Engineer: A tryptophan on a beta strand marks the binding site of this target, a cupin type-2 domain-containing protein from Marinilactibacillus.

The target sequence is: MIEQILLKEDQPYPNSMLPVLFYPGAFREILETDEPAQNGIDLFEEHGYANAWVDGIFPYHHFHSNTHEVLACISGEASVQLGGSNGKIIKFTTGDVVLLPAGTAHKRVKASKDFKIIGAYPDGKNYNTYRSEDVTSDEQYQRLKQEIKNVPVPTLDPVQSKGGAVKKYWY

The starting minibinder, 74 residues long, is: VSDEDLHLIREANEAFNYLANGGFGGRRPTPEEAAAAREEFDEAIEELSRSRSKRARRAARRYQRRMRRWLAEQ

How do they meet?

Analyst: The binder's first helix lies across target Trp53 and Tyr127, the following loop reaches target Thr129, and the third helix faces an acidic patch. All structures and outcomes here come from computation, not measurement. Each variant is compared with the parent, the best design so far.

Engineer: What does N17A do in the binder's first helix?

Analyst: It brings a predicted gain and becomes the parent. Asn17 touches target Asn126 and Tyr127 and hydrogen-bonds to the latter's backbone; alanine keeps only the Tyr127 packing. Elsewhere, binder Arg66 loses its hydrogen bonds while binder Arg62 pairs with target Glu45. A smaller side chain may let the helix settle better.

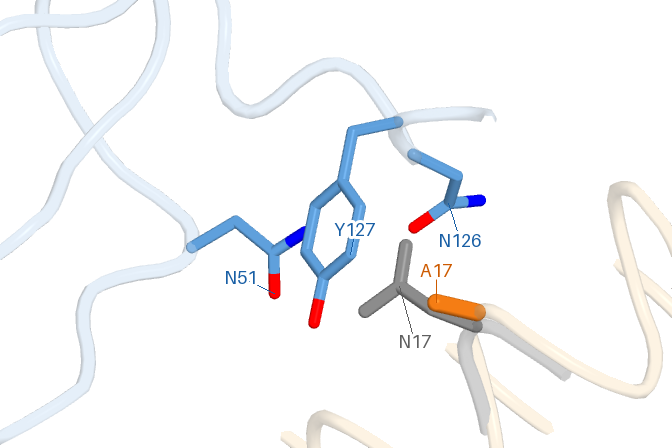
N17A beside target Asn51, Asn126 and Tyr127, with the old side chain gray, the new one orange and target residues blue. Throughout, dashed lines are the polar contacts of just the one model drawn; the text goes by what most predictions agree on, which may be fewer bonds.

Engineer: And R10L, in the same helix?

Analyst: That is a predicted loss, so Arg10 stays. Leucine still rests on target Trp53 and Asp55, but gives up the salt bridge to Asp55 and the hydrogen bond to target Tyr127. Packing alone apparently cannot replace arginine's charged tip.

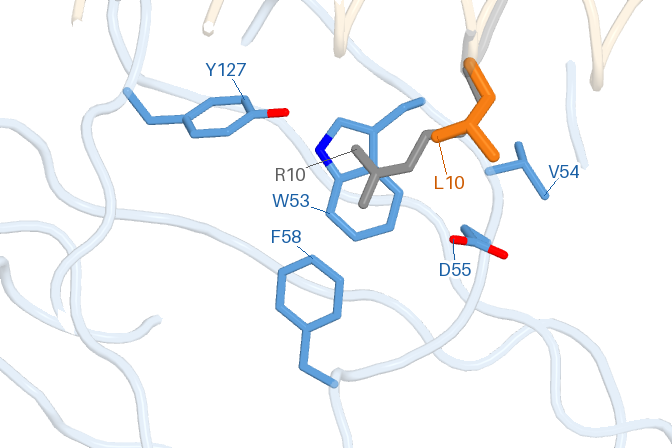
R10L with target Trp53, Asp55 and Tyr127.

Engineer: What about V1K, at the binder's N-terminus?

Analyst: The predicted loss is large. Val1 touches target Gln38 and makes a backbone hydrogen bond to target Glu35. Lysine finds no lasting partner despite the acids nearby, and contacts along the first helix disappear, suggesting a wider disturbance.

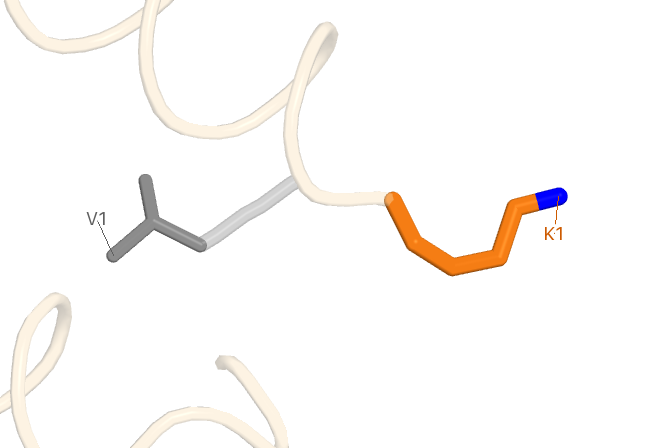
V1K with the parent laid onto the variant's pose and no target residue near enough to draw.

Engineer: How does Y63D fare in the third helix?

Analyst: It gives a large predicted loss. Tyr63 hydrogen-bonds to target Asn51, whereas aspartate makes no stable contact. It is probably too short, and its charge may suit this acidic surface poorly.

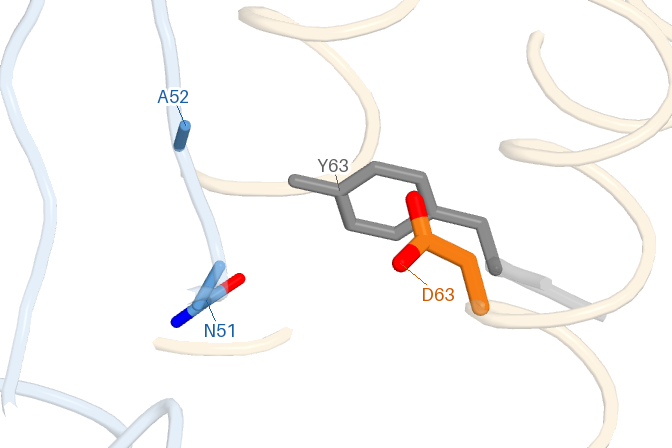
Y63D with target Asn51 and Ala52.

Engineer: Back in the first helix, what comes of A20Y?

Analyst: A large predicted loss. Both residues lie against target Asn126, but the variant sheds contacts elsewhere, including binder Asp3's salt bridge to target Lys116. The bulky ring may push the helix out of place.

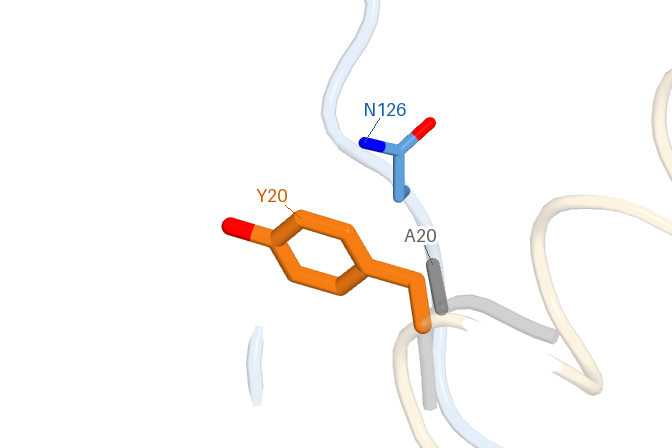
A20Y with target Asn126.

Engineer: And A59Y, in the third helix?

Analyst: This change is a predicted gain and carries forward. Alanine has no steady partner, while tyrosine reaches target Ile41, and covering that hydrophobic side chain plausibly helps. Binder Arg62 also gains a salt bridge to target Asp42, although binder Val1 loses its bond to target Glu35.

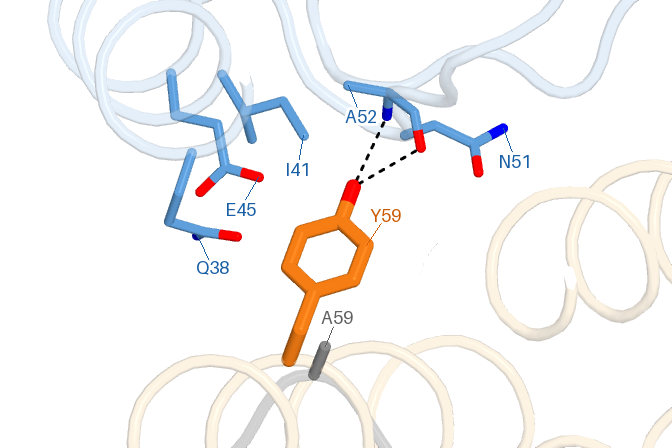
A59Y with target Gln38, Ile41 and Glu45.

Engineer: What does F24Y do in the loop after the first helix?

Analyst: The prediction is about level, so the parent keeps Phe24. Either ring sits against target Tyr60, Thr129 and Arg131. The new hydroxyl hydrogen-bonds to that tyrosine, perhaps only repaying the cost of leaving water.

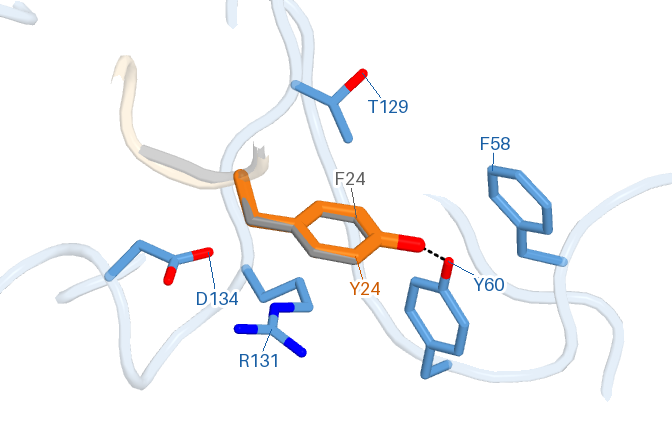
F24Y with target Tyr60, Thr129 and Arg131.

Engineer: How about A20K?

Analyst: It produces a large predicted loss. Lysine keeps the contact with target Asn126 and adds a hydrogen bond, but binder Arg10 and Asn13 lose theirs to target Tyr127. Together with A20Y, this suggests the position has little room for a big side chain.

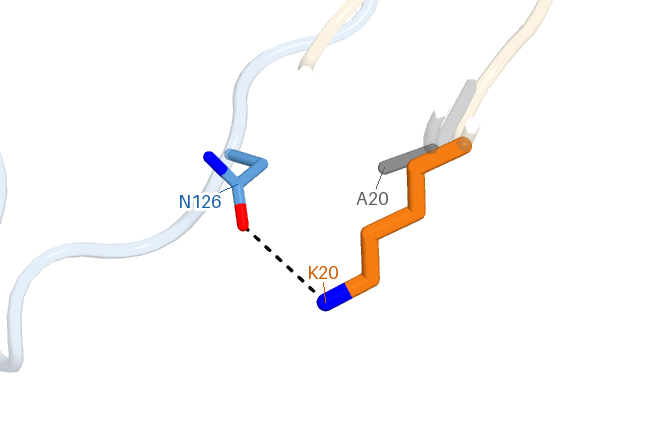
A20K with target Asn126.

Engineer: What happens with V1A?

Analyst: There is essentially no predicted difference, and Val1 remains. Alanine preserves the packing against target Gln38 and adds a backbone hydrogen bond to it. Valine's branches appear dispensable.

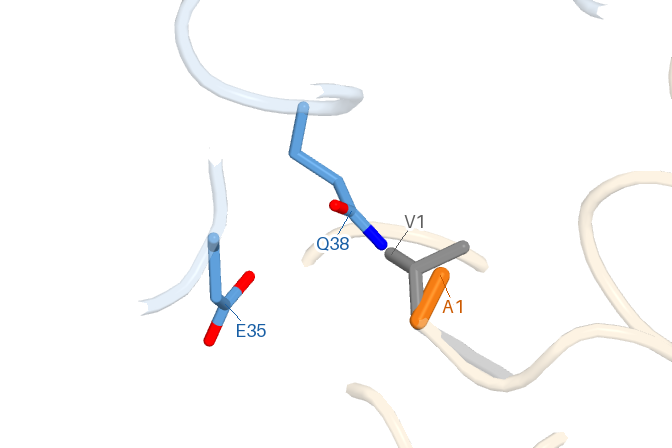
V1A with target Glu35 and Gln38.

Engineer: And G25Y, in the loop?

Analyst: A large predicted loss follows. Gly25 pairs backbone to backbone with target Thr129. The variant cannot be placed reliably, so its contacts are unknown. Glycine may permit a close approach or a backbone shape that tyrosine cannot.

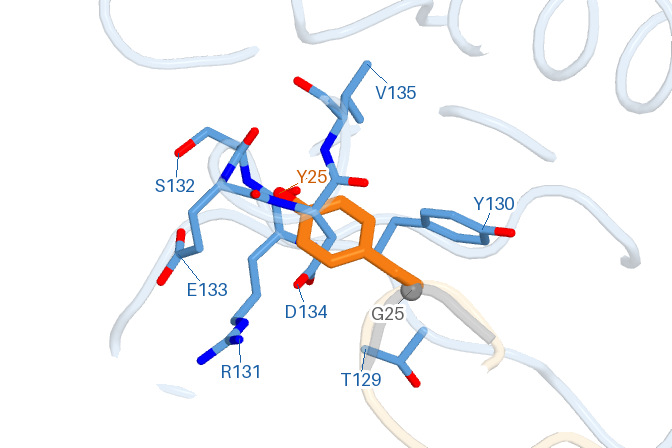
G25Y laid onto the parent's pose, with target Thr129, Tyr130 and Arg131.

Engineer: What does N21L do, late in the first helix?

Analyst: It comes out as a large predicted loss. Asn21 hydrogen-bonds to the backbone of target Asn126 and Tyr127. Leucine packs along the same stretch without those bonds, and binder Asn13 loses touch with target Trp53 and Tyr127. The exposed backbone probably needs a polar partner.

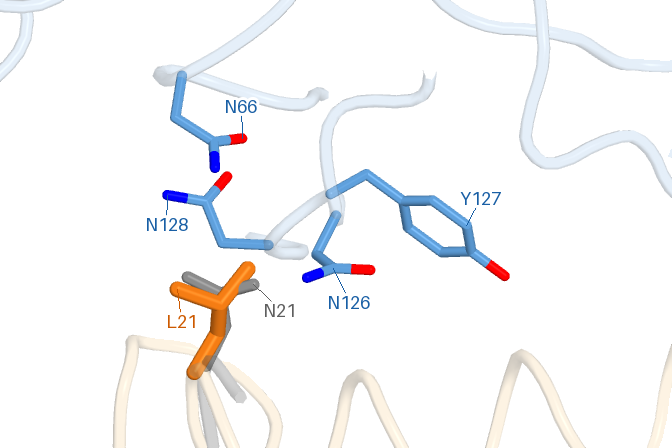
N21L with target Asn66, Asn126, Tyr127 and Asn128.

Engineer: And R66N, in the third helix?

Analyst: Neither gain nor loss is predicted, so Arg66 stays. In the parent it only grazes target Ala50 and Asn51, and asparagine makes no lasting contact. There seems to be little to lose.

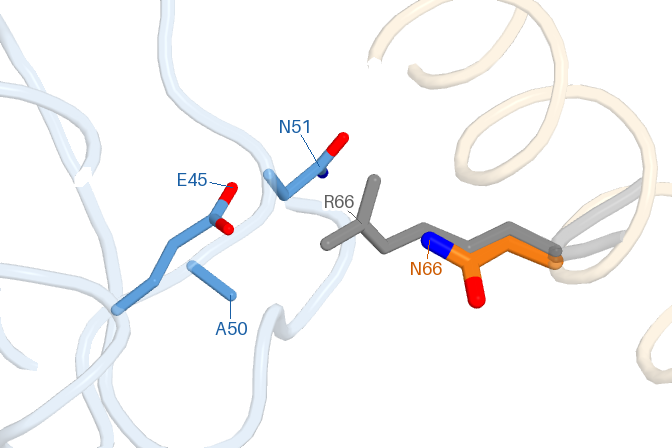
R66N with target Glu45, Ala50 and Asn51.

Engineer: How does L6V fare, early in the first helix?

Analyst: The result is a large predicted loss. Both side chains touch target Val54, so the local contact does not explain it. Binder Arg10 loses its bond to target Tyr127, and binder Asn13 leaves target Trp53, while new contacts form around target Asn126. The shorter side chain may tilt the helix.

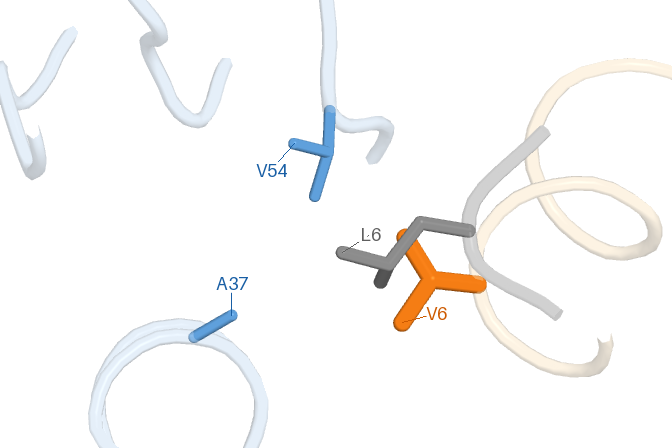
L6V with target Ala37 and Val54.

Engineer: What about V1P?

Analyst: Proline brings a large predicted loss. It still touches target Gln38, but binder Arg62 loses its salt bridge to target Asp42, and binder Tyr63 its hydrogen bond to target Asn51. The contacts leave unclear why the effect travels so far.

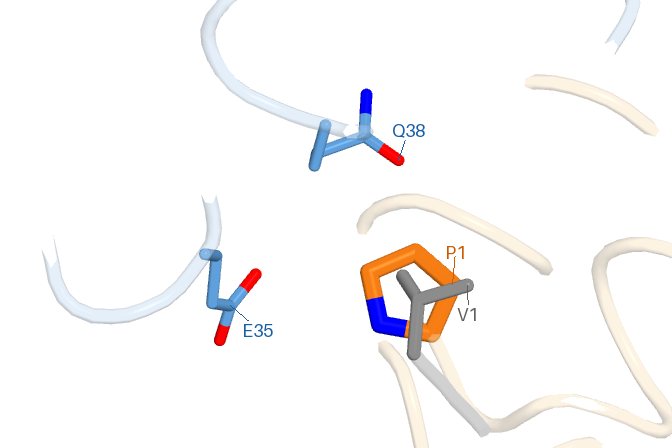
V1P with target Glu35 and Gln38.

Engineer: And R10Y?

Analyst: That variant shows a large predicted loss. Tyrosine keeps the packing on target Trp53 and Asp55, but trades the salt bridge for a hydrogen bond and lacks arginine's bond to target Tyr127. As with leucine, the missing positive charge is a likely cause.

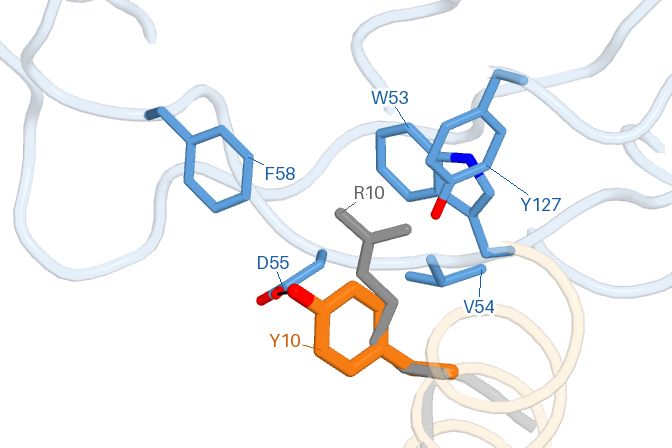
R10Y with target Trp53, Asp55 and Tyr127.

Engineer: What does N13V do, midway along the first helix?

Analyst: It yields a predicted gain and is kept. Asn13 hydrogen-bonds to target Asn51 and Tyr127 while touching target Trp53. Valine gives up the bonds and packs against all of these, and binder Tyr63 also loses its bond to that asparagine. A nonpolar side chain probably suits the aromatic surroundings and costs less to bury.

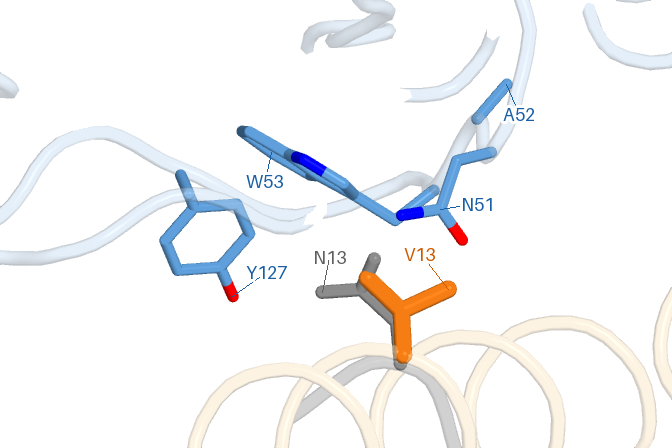
N13V with target Asn51, Trp53 and Tyr127.

Engineer: Which design is best overall?

Analyst: N17A+A59Y+N13V, a large predicted gain over the start, with a confidently modelled interface.

Its sequence is: VSDEDLHLIREAVEAFAYLANGGFGGRRPTPEEAAAAREEFDEAIEELSRSRSKRARRYARRYQRRMRRWLAEQ

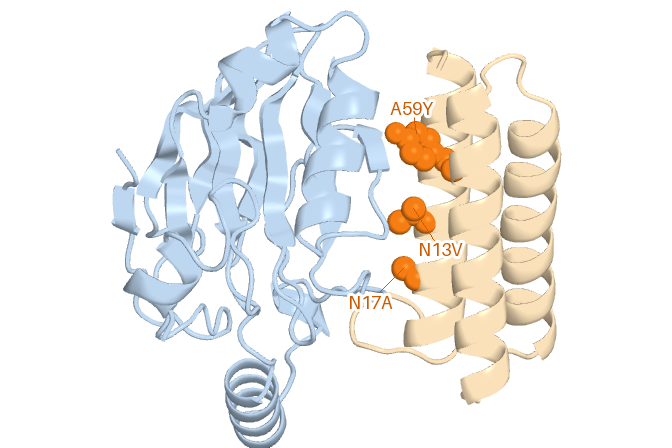
The final complex, with the target pale blue, the binder pale orange and the side chains of N17A+A59Y+N13V as orange spheres.

Engineer: So what does this target want from a binder?

Analyst: The predictions favor compact nonpolar side chains along the first helix: Val13 against target Trp53 and Tyr127, Ala17 against that same tyrosine, and Ala20 beside target Asn126. Around them, they favor binder Arg10 pairing with target Asp55, binder Asn21 bonding to the target's backbone, and binder Leu6 on target Val54.

In the binder's loop, phenylalanine or tyrosine serves at 24, with glycine at 25. In its third helix, Tyr59 covers target Ile41, Tyr63 meets target Asn51, and arginines at 55, 58 and 62 complement target Glu35, Asp42 and Glu45, though no variant tests those arginines.

The predictions disfavor bulk at binder positions 20 and 25, lysine or proline at 1, shortening at 6, aspartate at 63, and removing the charge at 10 or the amide at 21. They also suggest judging any new hydrogen bond by whether the rest of the interface stays in place.